# Side-chain replacements in a minibinder against an HTH domain protein

The target was a helix-turn-helix (HTH) DNA binding domain-containing protein from Alphaproteobacteria, or possibly one domain of it. Its binding site combined a face of the N-terminal helix with neighbouring helices and loops bearing hydrophobic side chains.

Target sequence: MEIACLTAMRHLDDIQAWSARAETMMAPLSGKTPPALRAVLTEWPVVSAPMAETLTGASRGAVQRNLAWMEAQGLICEVTGKECFRMWRAMP

Starting binder, a helical protein of 90 residues: SMLIKKLKRIIRKGMREYYPILKEMKRRNGGKISEKDVKNVMILLAYQYWPEVVSEILENAPPEEFEKINEEALKFMREELKEMKEKILN

Co-folded model of the target and the binder:
Amino acid sequence: MEIACLTAMRHLDDIQAWSARAETMMAPLSGKTPPALRAVLTEWPVVSAPMAETLTGASRGAVQRNLAWMEAQGLICEVTGKECFRMWRAMP
Amino acid sequence: SMLIKKLKRIIRKGMREYYPILKEMKRRNGGKISEKDVKNVMILLAYQYWPEVVSEILENAPPEEFEKINEEALKFMREELKEMKEKILN
């Protein structure tokens, strides 16, 4: 129990460290979509574009541009290997 | 359905594993469980178990059903965590 709790807290620290790194890298990006999308990806390890639209309130185009940018930076990766129904996860 | 039952089983396994962690958080915070604590456990559950959930949906459902099934599983996990929190606080 105690070791499992400490392990869980370490995982949480890793996720938060990713969020802080992402915030720094995304700081030059304008608009409300970048910080909202970072928050979504911090809280949900596997996210599709439609899910991100719903959770951020941003347009499909804004979500897709930011997801592509984040993937290019190595912040997230696509996990399905498919051309449709794509899903992304944070890379802590 | 068969898929939904399997997804619920995965999520309930996660609830059993995180029950003592949430109790420890309560103990460390003077008998309270904050909204932040619940959110953090939700994040941990998703990071640990959602790869398995996604794999099951992709293997066992048509692609056009993925978003609906994924949303239902997330809602179920959120509801289960809320119920677990309430049980620990009572």

All structures and effects on binding described here were computed, and none was measured.

In the starting model, binder helix 2 lay across target A8, H11, L12 and I15 and the stretch from E43 to V46. Helix 1 rested near the target's N terminus, while helix 3 reached target W44, P50, F85 and M87. Each design was made from the best binder so far, called the parent, and compared with it.

## I to L at position 43 and L to F at position 44

In silico, I to L at position 43 with L to F at position 44 lowered affinity for the target. In the parent's helix 2, I43 lay against target I15 and E43, and L44 against target A8, H11 and L12. The variant could not be placed reliably. Both replacements were hydrophobic, which suggested a problem of shape, though neither could be blamed individually.

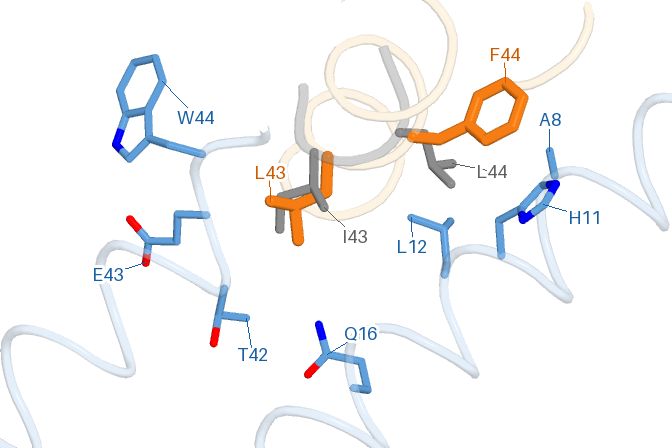
I to L at position 43 and L to F at position 44 near target A8, H11, L12 and E43, with old side chains gray, new ones orange and target residues blue. These views use one predicted model apiece and draw its polar contacts as dashes; the text counts only contacts that most of the models share.

## V to E at position 54

Upon replacement of V with E at position 54, the complex was predicted to form about as readily. Binder V54 had touched target V46, whereas the glutamate reached target V79 and made a salt bridge with R89. Helix 3 gained contacts, but binder Y47 lost target P45. These changes may have cancelled, and the parent stayed.

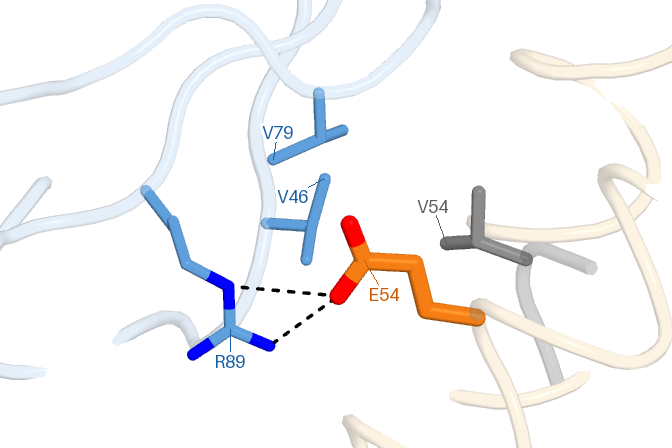
V to E at position 54, with target V46, V79 and R89.

## W to K at position 50

Introducing W to K at position 50 was expected to lower binding. The tryptophan in helix 2 had rested on target P45, and the lysine variant had no dependable docking position. A flexible, charged chain was probably a poor substitute for an aromatic face against a proline ring.

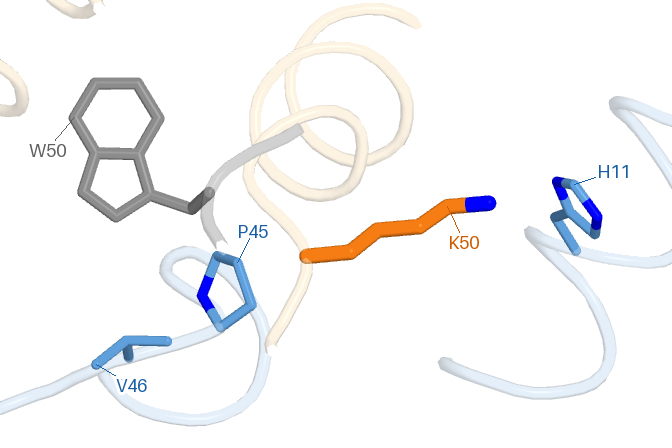
W to K at position 50, with target H11, P45 and V46.

## I to V at position 69

With I to V at position 69, the binder was modelled as an essentially unchanged partner. Neither side chain made a lasting target contact from this spot on helix 3, so losing a methyl group apparently mattered little despite some shifts elsewhere. The replacement was not kept.

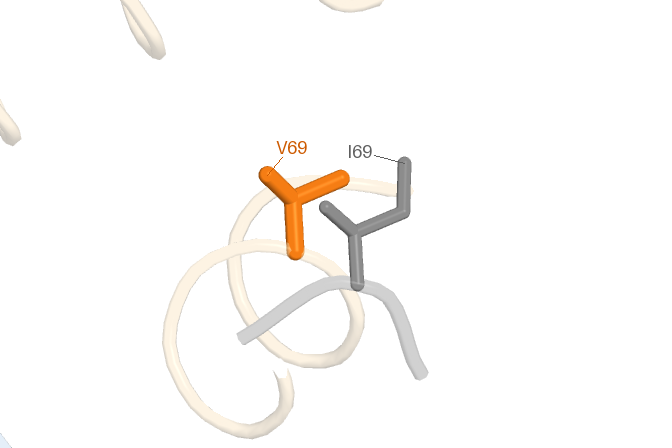
I to V at position 69, with no target residue near enough to draw.

## P to I at position 63

According to the prediction, the variant with P to I at position 63 bound much like the parent. The isoleucine in helix 3 retained the proline's contact with target F85 and added K82, while binder V54 lost target V46. The trade seemed even, and P63 stayed.

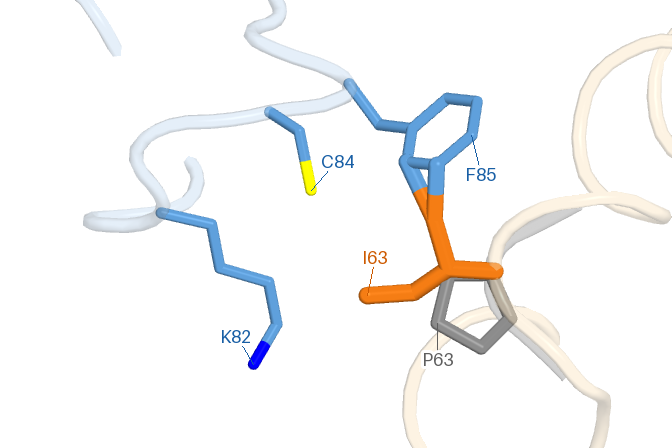
P to I at position 63, with target K82, C84 and F85.

## W to E at position 50

From what the model said, W to E at position 50 likely diminished binding. The ring that had covered target P45 was gone, and no trustworthy arrangement emerged. Since both charges had now fared poorly here, loss of the tryptophan seemed a better explanation than the sign of the charge.

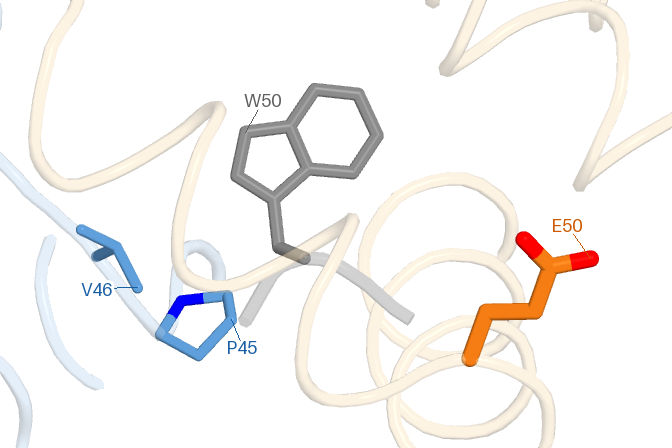
W to E at position 50, with the variant laid onto the parent's pose beside target P45 and V46.

## L to D at position 44 and Y to L at position 47

In silico, L to D at position 44 with Y to L at position 47 lowered affinity sharply. Binder L44 had sat among target A8, H11 and L12. Binder Y47 had contacted target I15 and P45 and hydrogen-bonded to the L41 backbone. The variant's placement was uncertain. Burying a carboxylate and removing a hydrogen-bonding ring could each have been costly, but their effects were not separated.

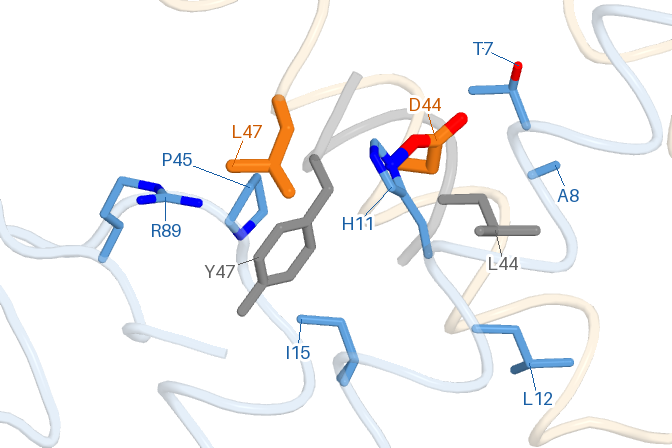
L to D at position 44 and Y to L at position 47, near target A8, H11, L12, I15 and P45.

## W to I at position 50

Upon replacement of W with I at position 50, the complex was predicted to form less readily. Again no reliable pose emerged without the tryptophan against target P45. Hydrophobicity alone seemed insufficient, perhaps because a short, branched chain lacks the indole's reach and flat face.

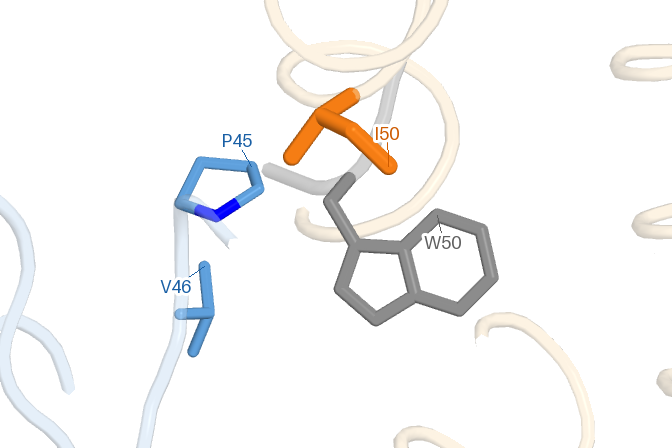
W to I at position 50, with target P45 and V46.

## M to W at position 25

Introducing M to W at position 25 was predicted to raise binding, and this design became the parent. The methionine in helix 1 had leaned on target M9, while the tryptophan only grazed target C5, A8 and L12. Farther away, binder F66 and E67 gained contact with target F85. The binder may have settled differently, but the ring's own light contacts did not explain the gain.

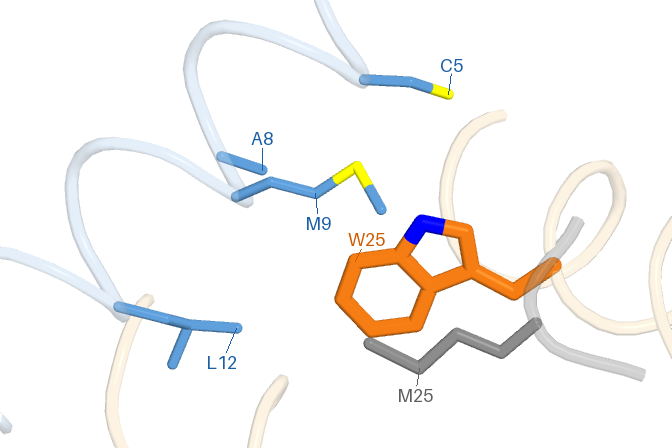
M to W at position 25, with target C5, A8, M9 and L12.

## P to I at position 20 and M to F at position 77

With P to I at position 20 and M to F at position 77 engineered in, the binder was modelled as a far tighter partner, and both were carried forward. Binder P20 had touched target M1, but I20 held no steady contact. Conversely, M77 in helix 3 had held none, while F77 met target W44.

Binder Y47 and W50 also closed on target W44, and Y47 gained a hydrogen bond to the target T42 backbone. Some helix 1 contacts went, as did the packing of binder K39 against target E43. An aromatic cluster around W44 was an attractive explanation, but removing a proline could also have steadied helix 1, and neither replacement was tried alone.

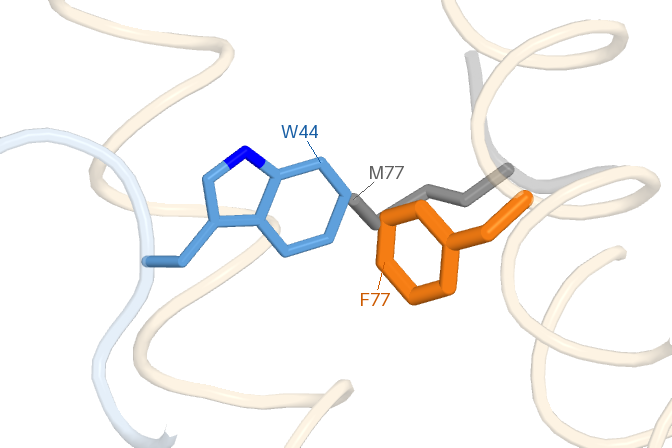
M to F at position 77 beside target W44, with the old binder laid onto the new pose.

## A to G at position 46 and L to R at position 74

According to the prediction, the variant with A to G at position 46 and L to R at position 74 bound far worse than the parent. Both original residues had contacted target W44, and L74 also met target M51. The variant could not be docked with confidence. Glycine may have loosened helix 2, arginine may have brought charge into a nonpolar cluster, or both.

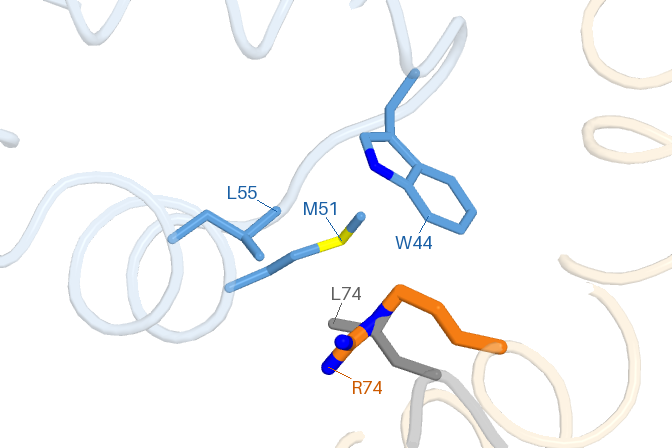
L to R at position 74, with target W44, M51 and L55.

## E to R at position 71

From what the model said, E to R at position 71 likely had little effect on binding. The glutamate in helix 3 had only brushed target P50. The arginine packed against it, formed a salt bridge with target E53 and hydrogen-bonded to T54, but also approached target R60. Repulsion and the cost of shedding water may have offset the new contacts, and E71 stayed.

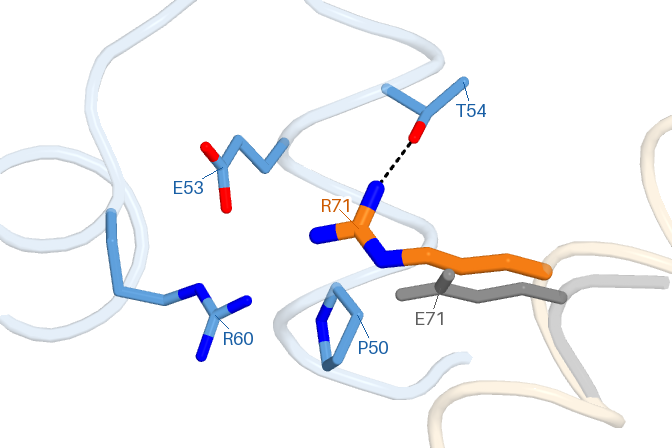
E to R at position 71, with target P50, E53, T54 and R60.

## W to M at position 50

In silico, W to M at position 50 greatly lowered affinity. In this parent, W50 spanned target W44, P45, V46 and M51 and hydrogen-bonded to the V46 backbone. Methionine retained only W44 and P45. As with the earlier replacements here, the indole's breadth and ring NH were probably what was missing.

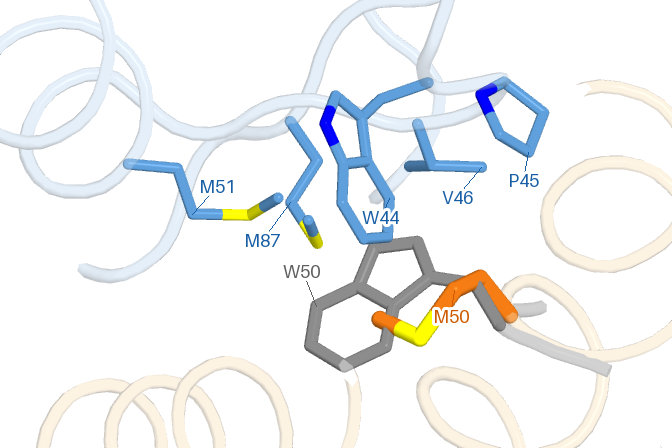
W to M at position 50, with target W44, P45, V46, M51 and M87.

## L to F at position 81

Upon replacement of L with F at position 81, the complex was predicted to form much less readily. The leucine in helix 3 had touched target W44. The phenylalanine made no stable target contact, and binder R78 lost W44 too. The larger, rigid ring probably did not fit this edge of the cluster.

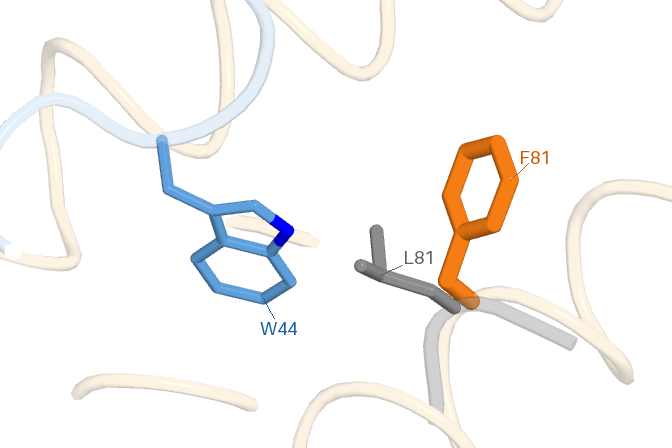
L to F at position 81, with target W44.

## N to L at position 40 and Y to V at position 47

Introducing N to L at position 40 with Y to V at position 47 was expected to lower binding severely. Either residue at binder position 40 contacted target L12. Valine, however, reached only target H11, giving up the tyrosine's contacts with I15, W44 and P45 and its hydrogen bonds to the L41 and T42 backbone. Binder A46 and L81 also lost target W44. This pointed toward position 47 without isolating it.

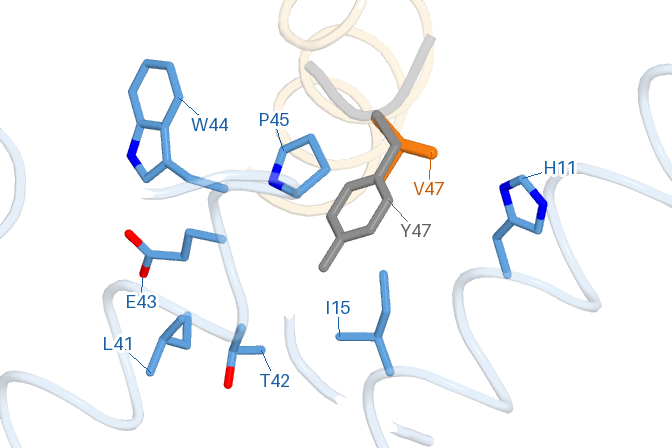
Y to V at position 47, near target H11, I15, L41, T42, W44 and P45.

## Y to H at position 47

With Y to H at position 47, the binder was modelled as a tighter partner and became the parent. Histidine kept target I15 and P45 and the hydrogen bond to the T42 backbone, and added target H11. It gave up target W44 and the bond to L41, while binder V54 lost target V46. A smaller polar ring may have fitted more comfortably, although the contacts alone did not account for the gain.

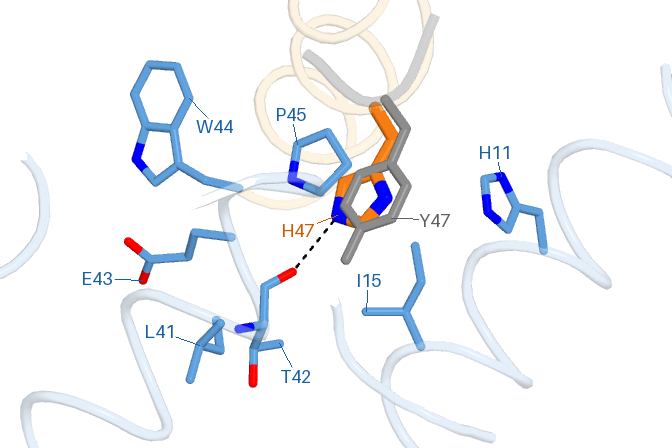
Y to H at position 47, near target H11, I15, L41, T42, W44 and P45.

## E to D at position 24

According to the prediction, the variant with E to D at position 24 bound about as well as the parent. Neither acid held a steady target contact from helix 1, so shortening the chain while keeping its charge presumably changed little. The parent was retained.

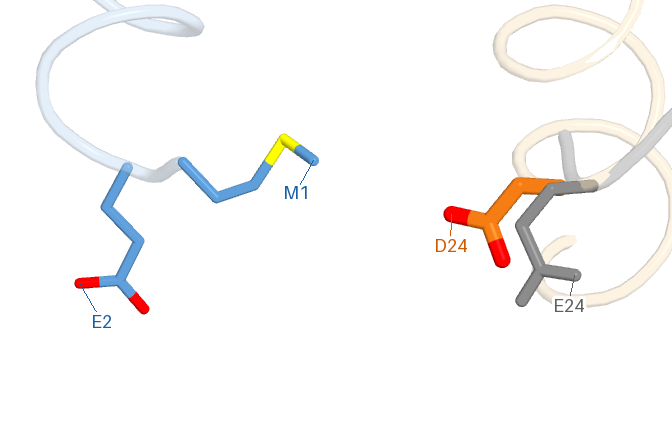
E to D at position 24, with target M1 and E2.

## The resulting binder

The best design carried P to I at position 20, M to W at position 25, Y to H at position 47 and M to F at position 77. It was predicted to bind far better than the starting binder, with a confidently modelled interface.

Final sequence: SMLIKKLKRIIRKGMREYYIILKEWKRRNGGKISEKDVKNVMILLAHQYWPEVVSEILENAPPEEFEKINEEALKFFREELKEMKEKILN

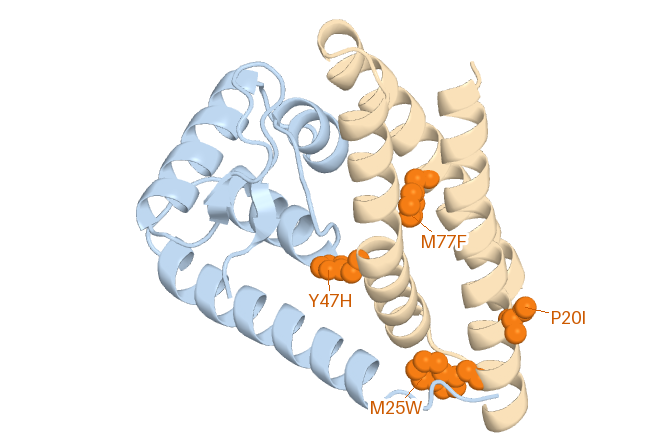
The whole final complex, with the target pale blue, the binder pale orange and side chains that differ from the start as orange spheres.

## What this target wanted from a binder

The predictions favored a close, largely nonpolar enclosure for target W44, made by binder A46, W50, L74, F77, R78 and L81. Position 50 preferred tryptophan, with its broad ring and hydrogen bond donor, to K, E, I or M. Position 47 suited a ring able to hydrogen-bond to the target backbone, with histidine ahead of tyrosine. Beside it, aliphatic I43 and L44 covered the target's N-terminal helix, while binder L58, F66, E67 and N70 gathered around target F85. In helix 1, W25 was favored despite its light contacts, and I20 was supported only in combination with F77.

The predictions argued against phenylalanine at binder position 81 and against the pairs L43 with F44, D44 with L47, G46 with R74, and L40 with V47. New salt bridges from positions 54 and 71 brought no clear benefit. Overall, they favored a precise fit around target W44 and P45, without added charge in that hydrophobic patch.